# Mutating a minibinder against a GAF domain-containing protein

The target is a GAF domain-containing protein.

Target sequence: MTAKIVEIIRHVLQDVRSSGLEEPRIEDLAWNDDPQALSAMIYSVRDSSGQGVSVRRDLPRAEQLVSVADQVQEWVIEENGPTNSNWPQCPWHPNNHPLAAQLVGAQGVWACPVLRTPAAIIGDLRAKGADE

Starting binder sequence: NEIYRRLRKKLFGDPEFDNIIRLIRRRFPDYEFKISLRLFNDDDNGRPYLGLRIRLTKKDGSSMRLIRFRVYEDDDELFFEFLSF

Here is the predicted structure of the unmutated complex.
């Protein structure tokens, strides 16, 4: 099974939605000239500014997911400014750093970058969607 | 988008950008950093620019800092406007 980059982006965006944050618009239009890359653009619905998202075509899906999660994280932090600069919030160090997208075994997770403890599976950050 | 691709390629080949990164590495040796780019339109002039973000995360995880620039192209040359730290 080979997922398109848009499907991977949508999976990560489940975590954005469950955090109560505004999702970008996805444009399935490649921008990366590297034939070994999958790429798309995401755009702010507020001001139409855009960011490129790109992954290597030949990576396992879990590694692609981690890479896309990392790129979407940067977009979310910039889009939401100082109010949400630690997204996803680390439950152990909520004011120090956000969680980091990491590969643990064959699974993409959000983990504390200091403790290296997984906090959630990417795509399943919050089961209830309540504000924190 | 062709504008995003072109400006990104130009940025990652720019010697002033390389110098900015070198100075940041020297000033903040205990940090790892990530670069992210966002394409904006300049409503005043209609000229697109890149929002350049450099996110610094201390290697021990104790802090995060953010350096922001606007990057414009004029006459085939890139200009860097410091926004915040």
């Amino acid at each position: 099974m080979t997922a398109k980059i848009v499907e991977i982006i949508r999976h990560v965006l489940q975590d954005v939605r469950s955090s109560g944050l505004e999702e970008p618009r996805i444009e399935d239009l490649a921008w990366n000239d590297d034939p070994q890359a999958l790429s798309a653009m995401i755009y702010s619905v507020r001001d139409s500014s855009g960011q490129g998202v790109s992954v290597r075509r030949d990576l396992p899906r879990a590694e692609q997911l981690v890479s896309v999660a990392d790129q979407v994280q940067e977009w979310v932090i910039e889009e939401n400014g100082p109010t949400n600069s630690n997204w996803p919030q680390c439950p152990w160090h909520p004011n120090n750093h956000p969680l980091a997208a990491q590969l643990v075994g064959a699974q993409g997770v959000w983990a504390c970058p200091v403790l290296r403890t997984p906090a959630a599976i990417i795509g399943d950050l919050r089961a209830k969607g309540a504000d924190e | 988008n062709e504008i995003y691709r072109r400006l990104r390629k130009k940025l990652f080949g720019d010697p002033e950008f390389d110098n900015i990164i070198r100075l940041i590495r020297r000033r903040f040796p205990d940090y790892e950093f990530k670069i992210s780019l966002r394409l904006f339109n300049d409503d005043d002039n209609g000229r697109p620019y890149l929002g350049l973000r450099i996110r610094l995360t201390k290697k021990d995880g104790s802090s995060m800092r953010l350096i922001r620039f606007r990057v414009y192209e004029d006459d085939d040359e890139l200009f860097f406007e410091f926004l915040s730290f």

All structures and effects on binding here are computed estimates, untested by experiment.

## F40R

How does F40R affect the predicted favourability of binding? It goes up. Phe40, on the binder's first strand, only lies against the target's Ser49. Arginine keeps that contact and adds salt bridges to the target's Asp47 and Glu78, so a positive charge seems to suit this acidic neighbourhood. This candidate becomes the working design.

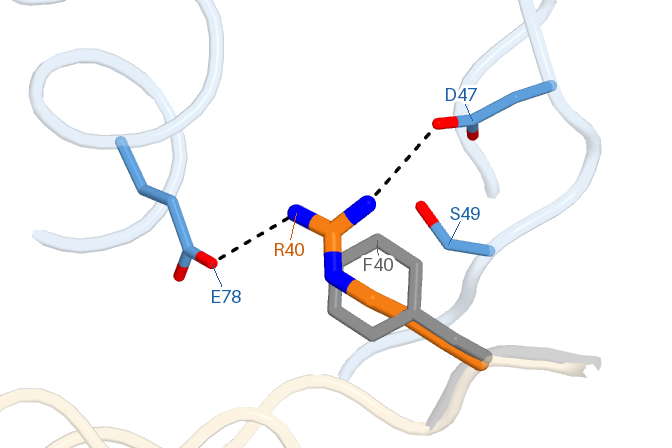
F40R beside the target's Asp47, Ser49 and Glu78, with the old side chain gray, the new one orange and target residues blue. Each close-up shows one of several predicted models, with close polar atoms joined by dashes; a bond that most other predictions lack is treated as absent in the text.

## S36F and L37P

Is the candidate with S36F and L37P predicted to retain less affinity than the working design? No, it holds more. On the first strand, Ser36 touches Glu74 of the target's helix, while the larger phenylalanine covers Gln71 too. Pro37, like the leucine, only grazes the target. The binder's Arg55 also gains a salt bridge to the target's Asp70. Broader packing may help, but we cannot divide the credit. Both mutations carry forward.

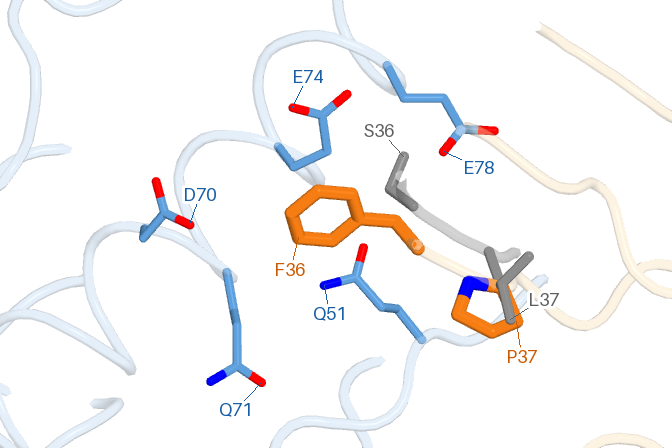
S36F and L37P with the target's Gln51, Asp70, Gln71, Glu74 and Glu78.

## Y4Q and K59I

Would you rate Y4Q with K59I as positive, negative or null for predicted affinity? Strongly negative. Tyr4, in the binder's first helix, nestles against the target's Trp31, Met41 and Gly52 and hydrogen-bonds to the Gly52 backbone. Glutamine keeps only Met41. Loop position 59 merely brushes the target's Arg116 either way, so the missing ring is the likelier cause. We keep neither mutation.

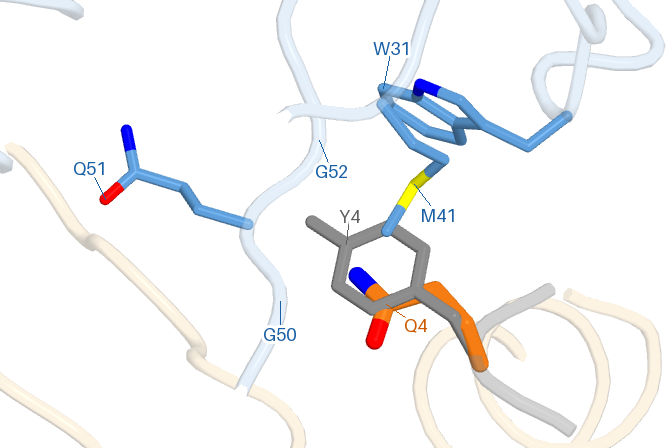
Y4Q with the target's Trp31, Met41, Gly50, Gln51 and Gly52.

## N1S and R55L

Is N1S with R55L a predicted upgrade? No, a large downgrade. Asn1, at the binder's tip, hydrogen-bonds to the target's backbone at Leu29 and Ala30 and rests on Met41; serine hardly makes contact. On the second strand, uncharged leucine gives up Arg55's salt bridges to the target's Asp70 and Glu74. Either loss could matter, and the working design stands.

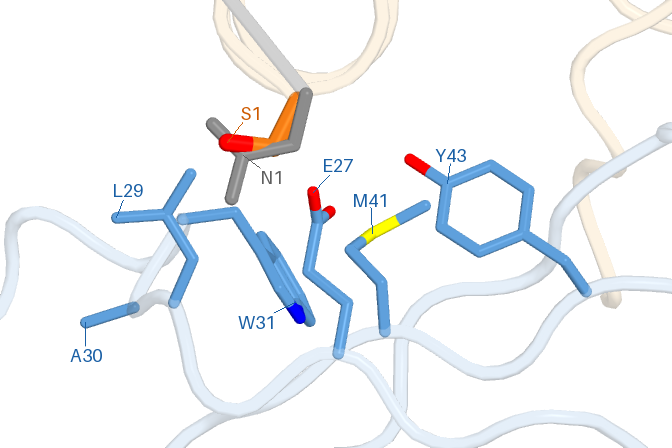
N1S with the target's Glu27, Leu29, Ala30, Trp31, Met41 and Tyr43.

## R55K

What does R55K do to the computed favourability of binding? It lowers it. Lysine preserves the salt bridge to the target's Glu74 but loses Asp70. Charge alone is apparently not enough: arginine's longer reach and broad guanidinium group probably let it span these acids. Arg55 stays.

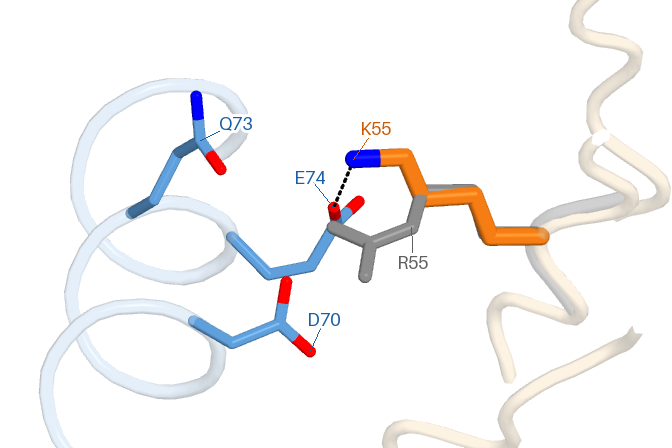
R55K with the target's Asp70, Gln73 and Glu74.

## R38K and K59E

With R38K and K59E, should we expect less affinity than the working design has? Yes, the candidate retains less. Arg38, on the first strand, hydrogen-bonds to the target's Ser49, lies against Trp75 and pairs with Glu78 and Glu79. Lysine keeps the Glu79 salt bridge but loses the Glu78 bridge, the hydrogen bond and the Trp75 contact. Those losses seem to outweigh a new backbone hydrogen bond from the binder's Glu59 to the target's Arg116. Both mutations are dropped.

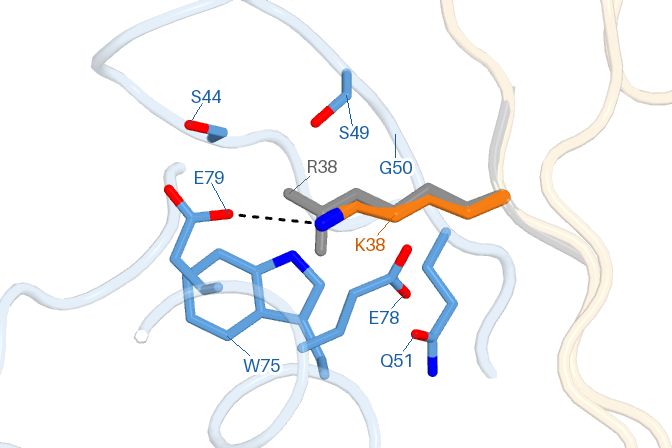
R38K with the target's Ser44, Ser49, Gly50, Gln51, Trp75, Glu78 and Glu79.

## R5L

Is R5L positive, negative or null for modelled affinity? Null, most likely. Arg5, in the first helix, leans on the target's Trp31 and forms a salt bridge with Asp33. Leucine touches both without the charge, suggesting that this bridge is dispensable or that packing can replace it. The working design is unchanged.

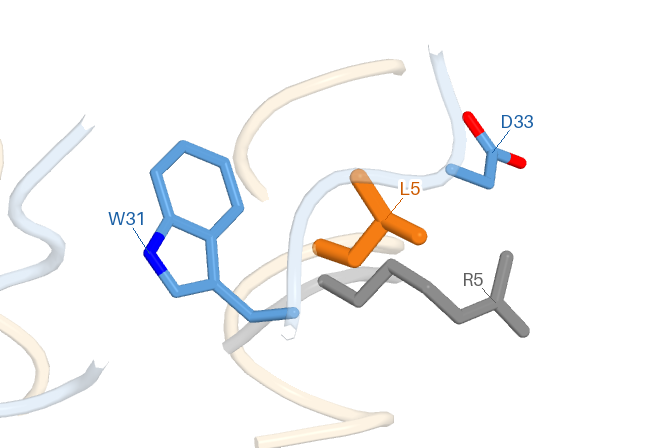
R5L with the target's Trp31 and Asp33.

## D18K and R40K

Do D18K and R40K make an upgrade in predicted binding? No, more of a sidegrade. Position 18, in the binder's second helix, has no lasting contact with the target before or after. Lys40 loses arginine's salt bridge to the target's Asp47 but keeps Glu78, which may be the more useful partner. Neither mutation is adopted.

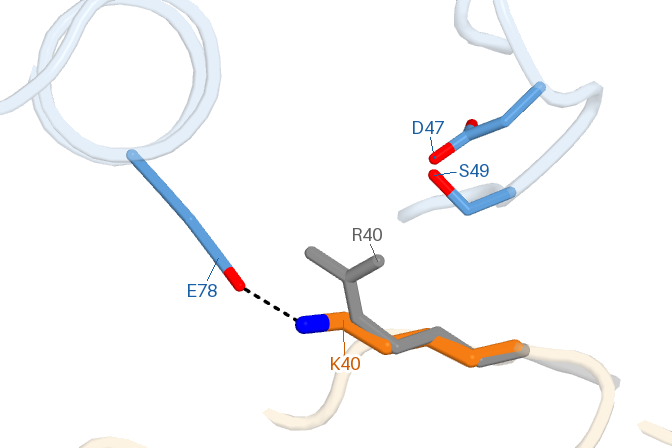
R40K with the target's Asp47, Ser49 and Glu78.

## L39F

How does predicted binding respond to L39F? It becomes less favourable. Leu39, on the first strand, makes a backbone-to-backbone hydrogen bond with Gly50 in a target strand. So does phenylalanine, and the contacts therefore leave the decline unexplained. We keep Leu39.

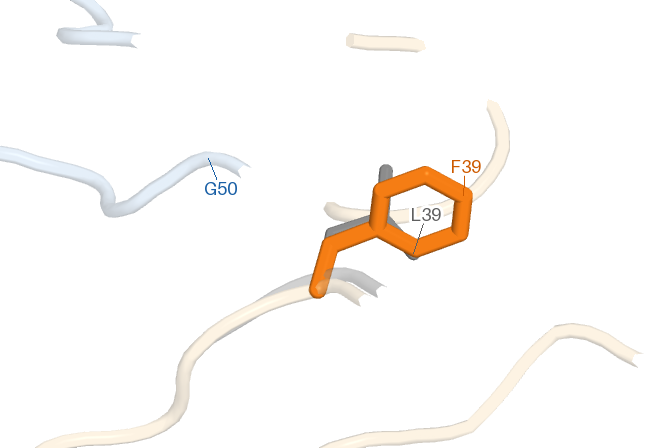
L39F beside the target's Gly50.

## N1H and R38T

Does the candidate with N1H and R38T retain less predicted affinity? Yes, far less. His1 rests on the target's Leu29 and Trp31 but lacks asparagine's hydrogen bonds. Short, neutral Thr38 loses the salt bridges to the target's Glu78 and Glu79, although the binder's Arg68 now pairs with Glu78. The result fits a need for arginine at 38, without isolating it. The working design stands.

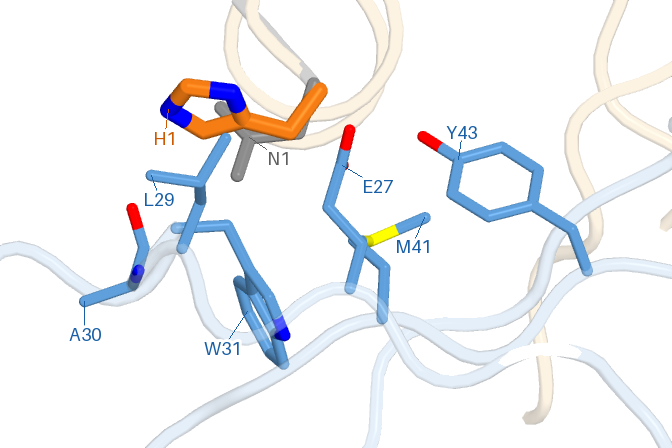
N1H with the target's Glu27, Leu29, Ala30, Trp31, Met41 and Tyr43.

## F36H and L39Q

How would you rate F36H with L39Q for expected affinity? Strongly negative, most likely. The smaller, more polar His36 touches the target's Glu74 but leaves Gln71, and the binder's Arg55 loses the target's Asp70. Gln39 keeps the backbone bond to the target's Gly50, so any cost there lies elsewhere, perhaps in the binder's own packing. Neither mutation carries forward.

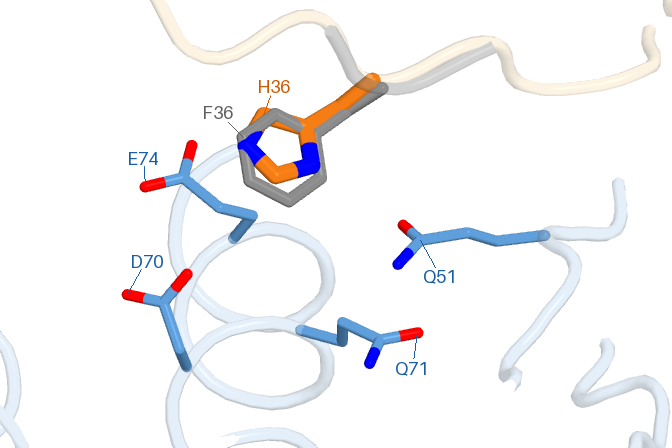
F36H with the target's Gln51, Asp70, Gln71 and Glu74.

## R8H and F36S

Are R8H and F36S an upgrade in the model? No, a downgrade. His8, in the first helix, lies on the target's Trp31 as arginine does. Restoring Ser36 leaves only a glancing contact with the target's Glu74, and the binder's Arg55 again loses Asp70. We might infer that Phe36 both covers the target's helix and helps position Arg55. We discard this candidate.

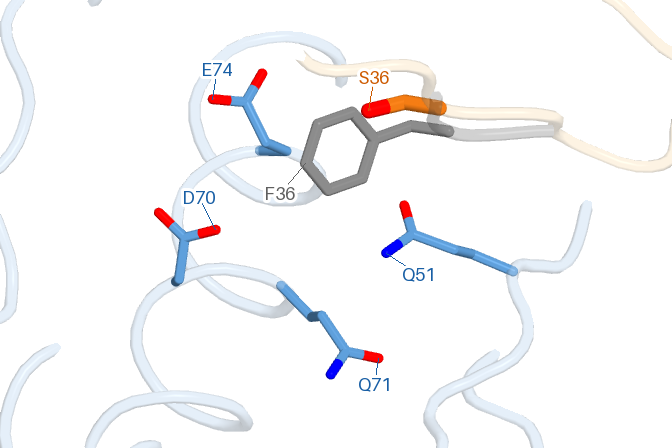
F36S with the target's Gln51, Asp70, Gln71 and Glu74.

## Y4L and R40K

How do Y4L and R40K affect the computed favourability of binding? It goes down. Leu4 still meets the target's Trp31 and Met41 but loses the packing and hydrogen bond at Gly52. Lys40 again holds the target's Glu78 without Asp47. Since R40K made little difference alongside D18K, suspicion falls on position 4, where being hydrophobic seems insufficient. The working design stays.

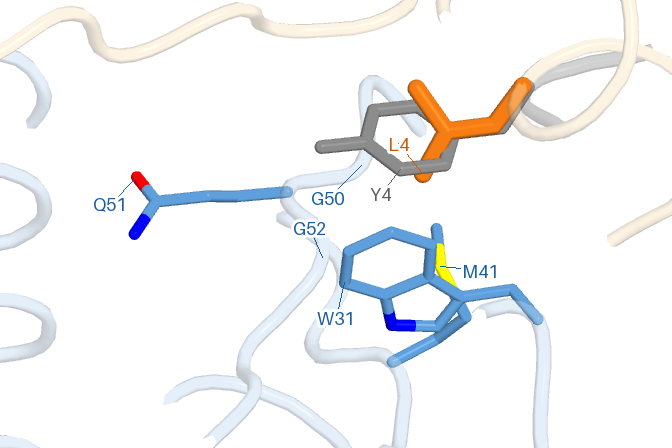
Y4L with the target's Trp31, Met41, Gly50, Gln51 and Gly52.

## R5Q and R55P

Do R5Q and R55P leave less predicted affinity than the working design has? Yes, much less. Gln5 trades the salt bridge for hydrogen bonds to the target's Asp33 and Trp31 backbone. Pro55 touches the target's Glu74 but forms no salt bridges, and proline can distort a strand. Because position 5 tolerates leucine, R55P is the likelier cause. Both are set aside.

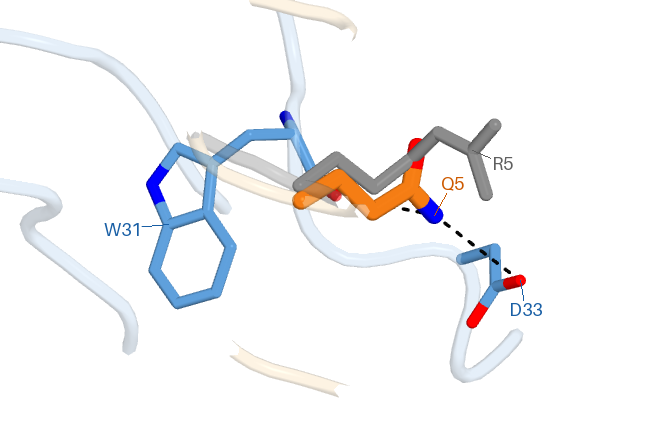
R5Q with the target's Trp31 and Asp33.

## P37G and R53N

Is P37G with R53N positive, negative or null for computed affinity? Heavily negative. On the second strand, Arg53's salt bridges to the target's Glu74 and Glu78 become neutral hydrogen bonds with asparagine. The binder's Arg38 and Arg55 also lose their bridges to Glu78 and Asp70, respectively. Gly37 scarcely meets the target but may loosen its strand, so either mutation could contribute. We keep neither.

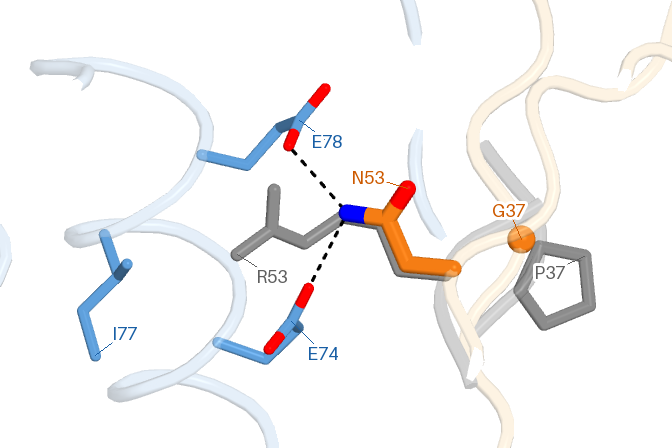
R53N and P37G with the target's Glu74, Ile77 and Glu78.

## L39K and R55L

Should we expect an upgrade from L39K with R55L? No, a large downgrade. The model cannot place this candidate reliably on the target, so we have no new contacts to read. Leu55 cannot make arginine's salt bridges, and Lys39 puts a charge in place of a hydrophobic side chain, but these explanations remain guesses. The working design stands.

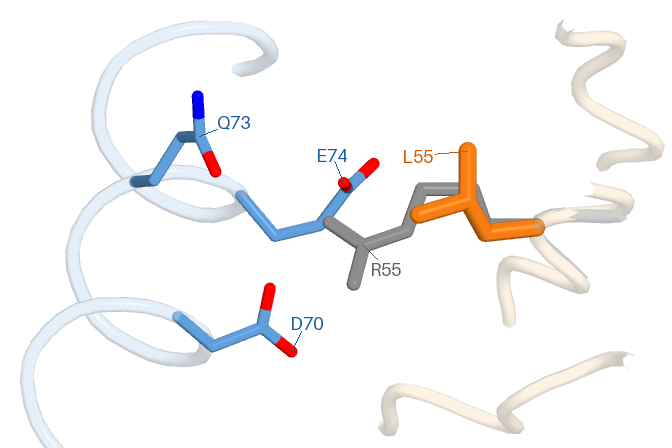
R55L laid onto the working design's pose, with the target's Asp70, Gln73 and Glu74.

## R5S and L66H

What happens to the predicted favourability of binding with R5S and L66H? It goes up. Ser5 gives up the salt bridge to the target's Asp33 but stays against Trp31 and hydrogen-bonds to its backbone. On the binder's third strand, Leu66 only skims the target's Glu74, whereas histidine rests against it and forms a hydrogen bond. A polar partner plausibly suits that acid, though neither mutation is tested alone. Both join the working design.

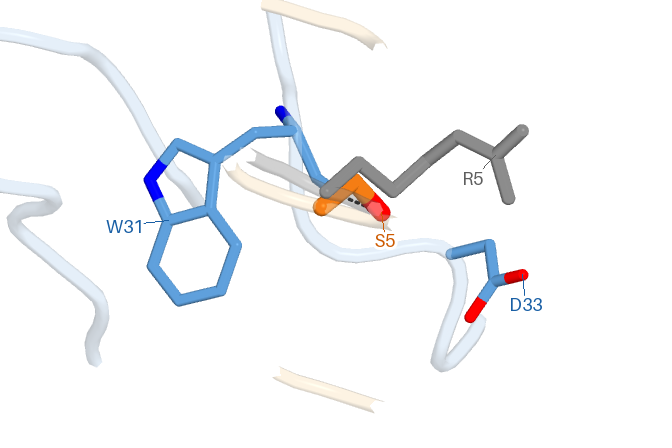
R5S with the target's Trp31 and Asp33.

## What this target wants from a binder

The best design carries R5S, S36F, L37P, F40R and L66H. It is predicted to bind far better than the starting binder, with a confidently modelled interface.

Final binder sequence: NEIYSRLRKKLFGDPEFDNIIRLIRRRFPDYEFKIFPRLRNDDDNGRPYLGLRIRLTKKDGSSMRHIRFRVYEDDDELFFEFLSF

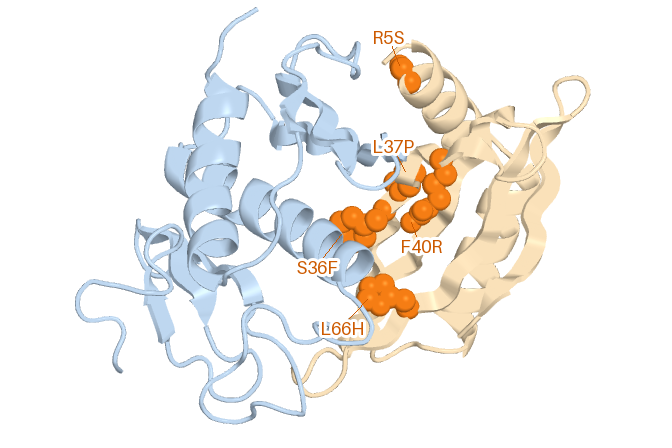
The whole final complex, target pale blue and binder pale orange, with side chains that differ from the start as orange spheres.

The predictions favor long, positive side chains facing the target's acidic helix: Arg38 for Glu78 and Glu79, Arg53 for Glu74 and Glu78, and Arg55 for Asp70 and Glu74. The evidence is cleanest at 55, where even lysine falls short. Position 40 also favors a positive charge, though lysine appears to serve there. Alongside these charges, the preferred design has aromatic Phe36 over the target's Gln71 and Glu74, Pro37 next to it, and polar His66 against Glu74.

On the binder's first helix, the predictions favor Tyr4, whose ring and hydroxyl suit the target's Trp31, Met41 and Gly52. Position 5 appears to need no charge. Asn1 is the safest choice at the tip, although its replacements are never tested alone. Leu39, bonded through its backbone to the target's Gly50, fares better than every candidate that replaces it.

The predictions argue against shortening or neutralizing the arginines at 38, 53 and 55, shrinking the aromatics at 4 and 36, and assuming that a side chain is free to change because only its backbone meets the target.